# Reading a nanobody interface on a bacterial TfoX-domain protein

Target, a TfoX N-terminal domain-containing protein from bacteria (possibly one domain of it): MTHSEILADRIRQALAHLFSVKEQKMIGGHSFMVNGKLCVGVYGSGDMLLRCDPKETDELLTRKGARWAEMNGKPMAKGWVLISSEGLTSQKDFDDWIGVALDFNRKRSQ

Starting binder, a nanobody of 113 residues: QVQLQESGGGLVQAGGSLRLSCAASGNEEDTDFMGWYRQAPGKEREFVAAITRIGGTLYADSVKGRFTISRDNAKNTVYLQMNSLKPEDTAVYYCASIFDNYWGQGTQVTVSS

Co-folded model of the target and the binder:
Amino acid sequence: MTHSEILADRIRQALAHLFSVKEQKMIGGHSFMVNGKLCVGVYGSGDMLLRCDPKETDELLTRKGARWAEMNGKPMAKGWVLISSEGLTSQKDFDDWIGVALDFNRKRSQ
Amino acid sequence: QVQLQESGGGLVQAGGSLRLSCAASGNEEDTDFMGWYRQAPGKEREFVAAITRIGGTLYADSVKGRFTISRDNAKNTVYLQMNSLKPEDTAVYYCASIFDNYWGQGTQVTVSS
């Protein structure tokens, strides 16, 4: 298994309790769509792409392993964060990131 | 909710040009990552080009140097300028809000040899 496949399995397990998750490959990455919208994804060589509130992005970028998201080297808007493996090492940090993504996904699905 | 309306398709001779437009209406937050896919008869839908709200672009290798994606955020409209068209570019072209899973109905592009 590649690092990207391992992270995808980890995310799949974290989202297994949800009814409306669909996985699809998009733009060279592996996307987890929740309620029809990208919630989290696996991009690059095992980084987690996360969708969040644009107003919270600057604070989230201060966290370990977080940085401005790019897609194939192209910039993304505020509200998109990329988290490297260093930011996902502990289960608590991983769960916190998943929680951020699910909270925002819930707001957008209302 | 986002609704996507494509226009600009048609019949053109090889070597010609067309410009597709995609007008998006509804929630602007759902248009951060817009793009074009195409589907030829008997083939799977394939990625063509994408653009972010702040102008980052991505292209499929088969269209690099010939197609240009752009957007006008004031009109919430995305454009695909298609130059040096080839018969193999013949397809239904779909506008998409890629990460929010909204799709237009498609517009036919036919390139005759």

The poses and binding effects described here are all computed by models and should not be taken as experimental findings. Residues are numbered sequentially along each chain shown, so the binder's numbers may differ from standard antibody schemes.

## The site

The target offers two kinds of surface. One is largely nonpolar: M26, I27, L38, M71, P75, M76 and W80. The other is positively charged: K37, R51 and R108. In the starting design, the binder's CDR3 residues I98 and F99 cover part of the nonpolar surface, while D30 in CDR1 and D100 in CDR3 form salt bridges with the charged residues. CDR2 lies along the target's 71–76 loop. This design is the first parent, and each variant is compared with the parent of its moment.

## The end of CDR3

The first variant carries Y102W, near the end of the binder's CDR3. In the parent, Y102 hydrogen-bonds to the target's K37. With tryptophan there, the modelled interaction gets weaker, so the parent stays as it was. W102 has no steady contact with the target, although the backbone of the binder's E29 gains a hydrogen bond to R51. Tryptophan is bulkier and lacks tyrosine's hydroxyl group, which may be why the link to K37 is lost.

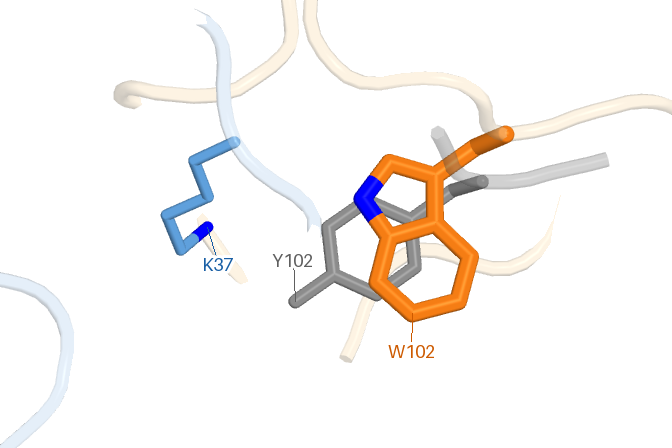
Y102W near the target's K37, with the old side chain in gray, the new one in orange and the target's residues in blue. In every panel, a dashed line is a polar contact in that particular model; the text goes by what most predictions agree on, which may be fewer bonds.

## The CDR2 strip

The next variant combines I54L + L58A, both in CDR2. I54 packs against the target's P75 and M76, and L58 against N72. The pair is superior by the score and becomes the new parent. L54 keeps both of its contacts and adds A77, while A58 now touches M71 instead of N72. Binder residue D32 also reaches A77. Leucine's nonpolar side chain suits this surface, but the two mutations came together, so neither can be credited alone.

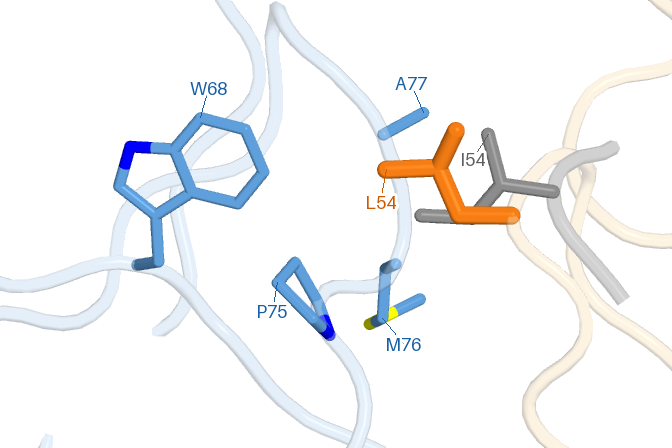
I54L beside the target's P75, M76 and A77.

T52L follows, in the same loop. T52 hydrogen-bonds to the backbone of P75 in the starting design, but in the current parent it packs against the target's M71 and M76. The mutation is predicted to be advantageous and is carried forward. L52 rests on K74 and M76, and the binder's F99 gains M71. Some CDR1 contacts disappear, including those of D32 with A77. A likely reason for the gain is that leucine offers more nonpolar surface than threonine beside the methionines.

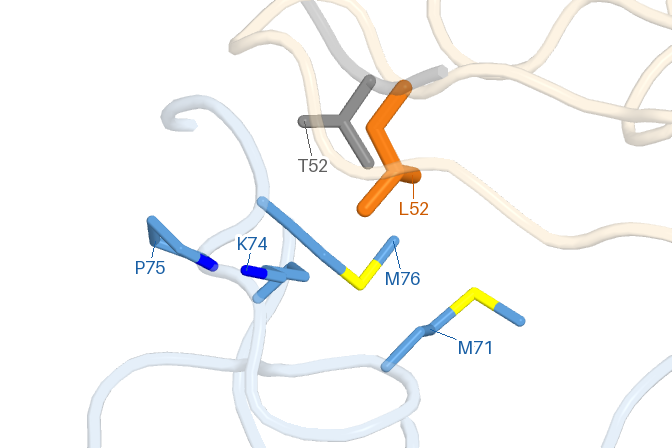
T52L beside the target's M71, K74, P75 and M76.

L52F + N101Y changes CDR2 and CDR3 at once. L52 packs on K74 and M76, while N101 only comes near the target's G36. This variant is predicted to bind much more weakly, and the parent is kept. F52 sits against M71 and M76, and Y101 gains Q24, M33 and a hydrogen bond to S31. Meanwhile, K37 loses both its salt bridge with D100 and its hydrogen bond with Y102. Those losses may outweigh the added aromatic contacts, but the pair does not show which mutation is responsible.

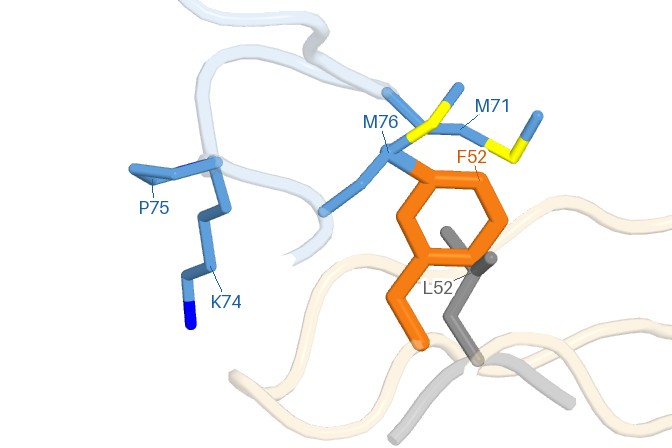
L52F beside the target's M71, K74, P75 and M76.

## Where CDR1 meets the tip of CDR3

F33V shortens a CDR1 side chain that packs on the target's M71. By the score, the variant is superior to its parent and replaces it. V33 itself makes only slight contact with I27, M76 and W80, but I98 and F99 in the binder's CDR3 both now pack on I27. The smaller valine may leave CDR3 more room to settle there.

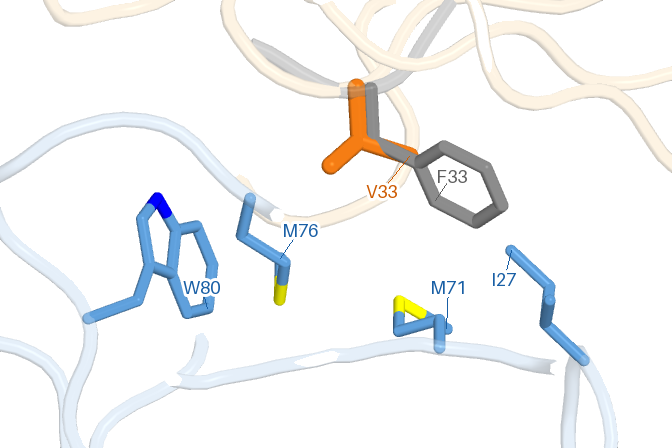
F33V near the target's I27, M71, M76 and W80.

F99L alters the residue with the broadest nonpolar contact. F99 packs against the target's M26, I27, L38, M71 and W80, and its backbone pairs with that of L38. Leucine is predicted to be damaging here, and the parent does not change. L99 keeps most of the packing but loses I27 and the backbone pairing, and neighboring D100 loses its salt bridges with K37 and R51. The smaller, nonaromatic side chain probably fills this pocket less well.

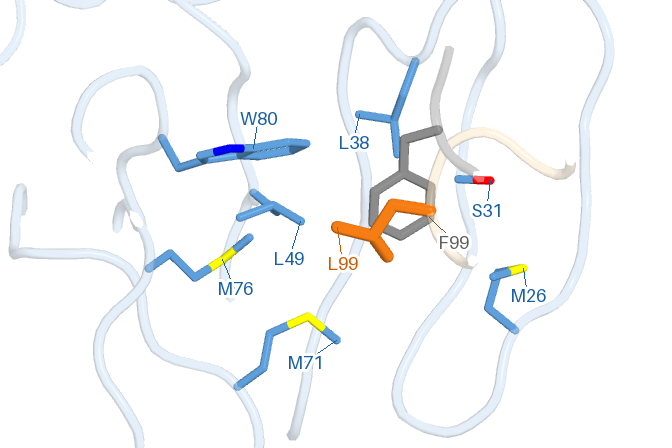
F99L among the target's M26, L38, M71, M76 and W80.

D100L removes a charge from the next position along. D100 forms salt bridges with K37, R51 and R108 of the target. The modelled interaction gets far weaker, and the mutation is dropped. L100 merely packs on K37, and F99 loses both I27 and its backbone pairing with L38. The natural inference is charge: leucine cannot pair with three positively charged residues.

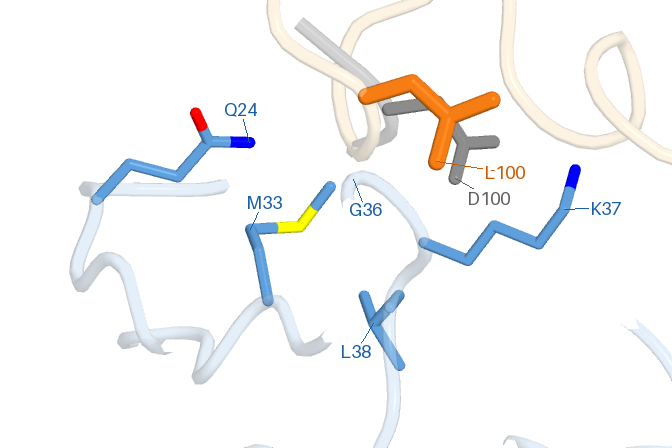
D100L near the target's G36, K37 and L38, with the old binder laid onto the new pose.

## Glycine 56, at the edge of CDR2

G56D puts a side chain where the parent has none. G56 lies close to the target's K74 but makes little contact with it. The variant is inferior by a wide margin in the score, so glycine stays. D56 packs on K74, yet no salt bridge appears. The binder's L52 gives up K74, and L54 gives up A77. The new side chain may be crowding its CDR2 neighbors.

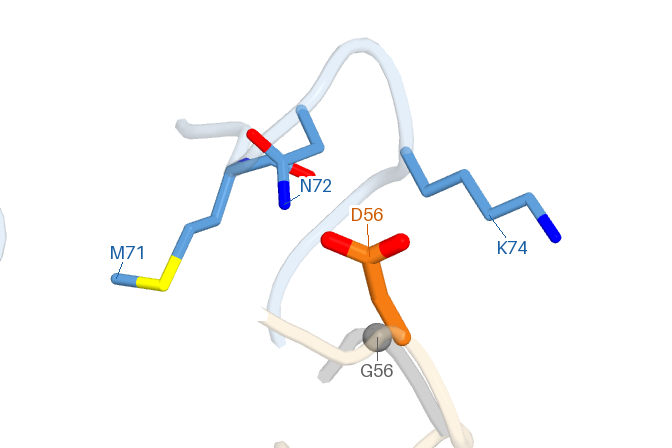
G56D beside the target's M71, N72 and K74.

G56L tests a nonpolar side chain at the same position, against the same slight contact with K74. It too is predicted to bind far more weakly, and the parent remains. L56 packs on M71, but L52 loses both M71 and K74. The newcomer seems to displace contacts that L52 already made.

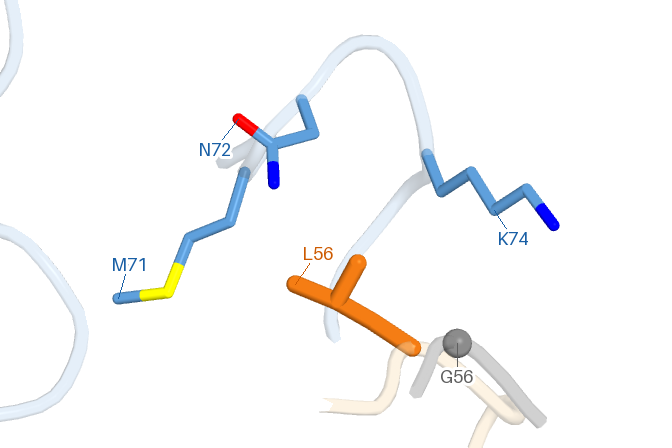
G56L beside the target's M71, N72 and K74.

## Across the loops

E29A + D100M joins a CDR1 mutation to one in CDR3. E29 packs on the target's P54, and D100 holds its three salt bridges. Together the mutations are predicted to be severely damaging, and neither is kept. M100 packs on K37, R51 and W80, the backbone of A29 hydrogen-bonds to R51, and D32 forms a salt bridge with R51. I98 and F99, however, lose I27. Losing the charge at position 100 probably contributes, since D100L alone is also far worse; the effect of E29A remains unknown.

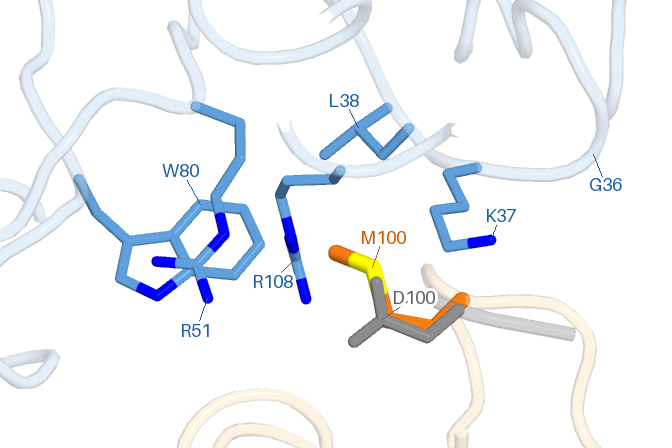
D100M near the target's K37, R51, W80 and R108.

L54F enlarges the CDR2 residue that packs on P75, M76 and A77. It is predicted to be tolerated, with the score essentially unchanged, and the parent is retained. F54 covers the same three target residues, as a large nonpolar side chain plausibly can. Elsewhere, D30 and D100 lose their salt bridges with K37, and the backbone of D100 gains a hydrogen bond to it. The contacts do not explain why those losses carry no visible cost.

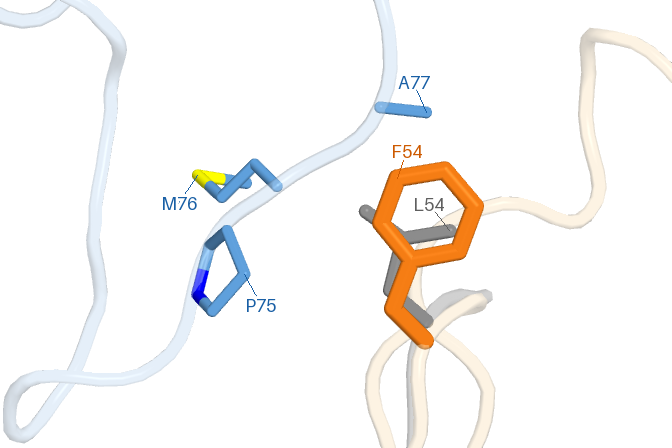
L54F beside the target's P75, M76 and A77.

V33L returns to CDR1, where V33 lightly touches I27, M76 and W80. The modelled interaction neither strengthens nor weakens appreciably, so valine is kept. L33 lies near I27 and M71. I98 and F99 lose I27, L52 loses M71, and F99 gains M76. Both side chains are modest in size and nonpolar, which may be why they are interchangeable here, even though the surrounding contacts shift.

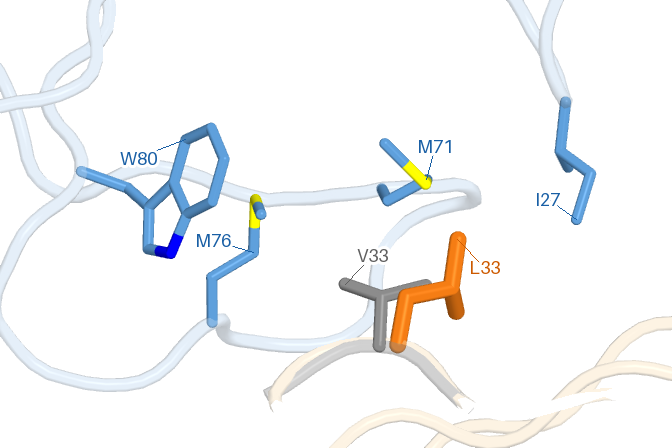
V33L near the target's I27, M71, M76 and W80.

G56A makes the smallest possible addition of a side chain at position 56, again beside K74. The variant is predicted to bind more weakly, and glycine holds its place. A56 packs on K74 while L52 loses that contact, and the backbone of T57 gains a hydrogen bond to N72. Even a methyl group appears to disturb L52.

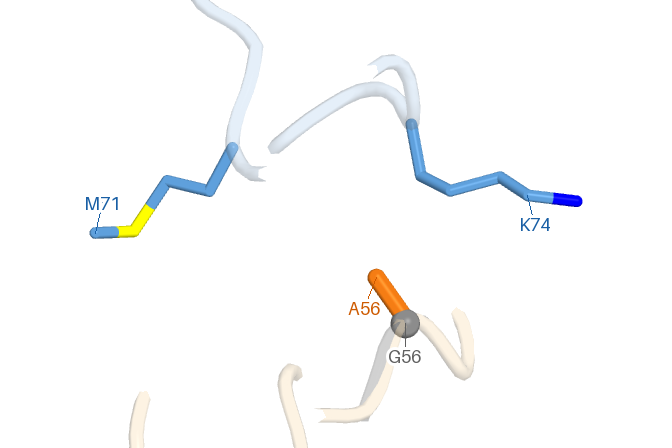
G56A beside the target's M71 and K74.

F99K + D100H changes both residues at the tip of CDR3: the broad nonpolar contact of F99 and the salt bridges of D100. The prediction is much weaker binding, and the parent stands. The model does not settle on a reliable placement, so the new contacts cannot be read. One plausible cause is charge, because lysine adds a positive group near K37, R51 and R108 while histidine lacks aspartate's negative one.

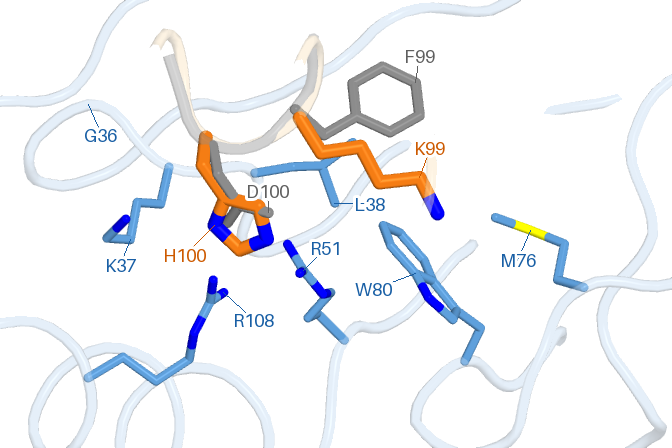
F99K + D100H near the target's K37, R51, W80 and R108, with the variant laid onto the parent's pose.

## CDR1 against W80

D32F replaces a CDR1 residue that both hydrogen-bonds to and packs on the target's W80. By the score it is far inferior, and aspartate remains. F32 packs on M76, A77 and W80, but the hydrogen bond is gone. D30 also loses K37, L52 loses K74 and L54 loses P75. Phenylalanine adds nonpolar contact but cannot replace the polar one, a likely part of the cost.

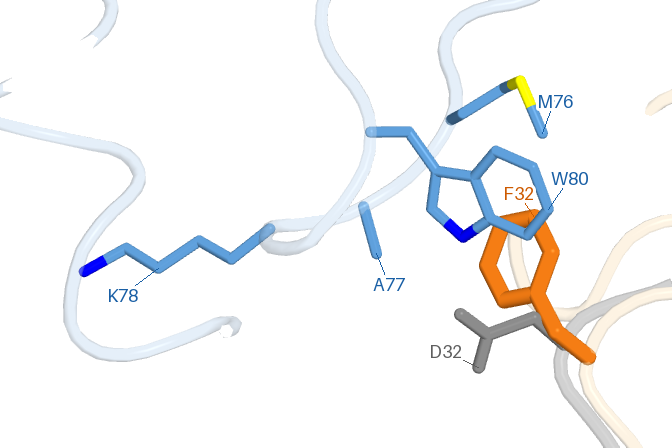
D32F beside the target's M76, A77, K78 and W80.

V33H places a polar ring where V33 makes only light contact with I27, M76 and W80. The mutation is predicted to be strongly damaging, and valine stays. H33 does gain contacts: it packs on M76, A77 and W80, and hydrogen-bonds to W80 and to the backbone of A77. Yet I98 loses M26, and F99 loses M71 and its backbone pairing with L38. The new polar contacts apparently do not repay the disturbance in CDR3.

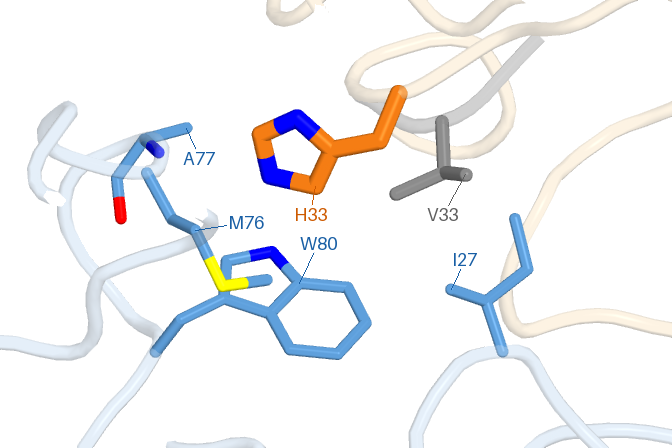
V33H near the target's I27, M76, A77 and W80.

## The best design

The best design carries I54L + L58A + T52L + F33V, and is predicted to bind far more tightly than the starting one: QVQLQESGGGLVQAGGSLRLSCAASGNEEDTDVMGWYRQAPGKEREFVAAILRLGGTAYADSVKGRFTISRDNAKNTVYLQMNSLKPEDTAVYYCASIFDNYWGQGTQVTVSS

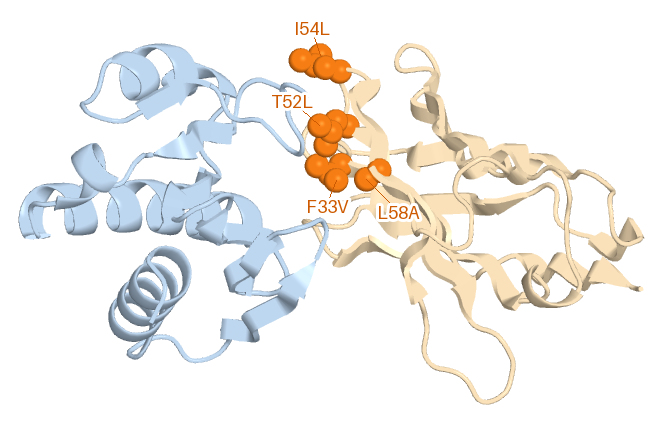
The whole complex, with the target in pale blue, the binder in pale orange and the side chains that differ from the start as orange spheres.

## What this target wants from a binder

The predictions favor a binder that pairs negative charge with nonpolar packing. At the tip of CDR3, position 100 calls for aspartate facing K37, R51 and R108; every replacement tried there scores far worse, though two of the three came with a second mutation. Next to it, position 99 favors phenylalanine, whose aromatic bulk spans M26, I27, L38, M71 and W80. Tyrosine is preferred over tryptophan at position 102, near K37.

In CDR2, leucine serves well at position 52, against M71, K74 and M76. Position 54 wants a sizeable nonpolar side chain against P75, M76 and A77, where leucine and phenylalanine score alike. Position 56 is best left as glycine, since aspartate, leucine and even alanine all weaken the prediction. The separate effects of L58A, E29A and N101Y remain open.

In CDR1, position 32 favors aspartate, which hydrogen-bonds to W80, over phenylalanine. Position 33 favors a modest nonpolar side chain, valine or leucine, over phenylalanine or histidine. The main things to avoid are losing the negative charge near K37, R51 and R108, adding a side chain at position 56, and accepting a new contact that disrupts the packing of F99. Counting new contacts alone is a poor guide: several variants gain them and are still predicted to bind more weakly.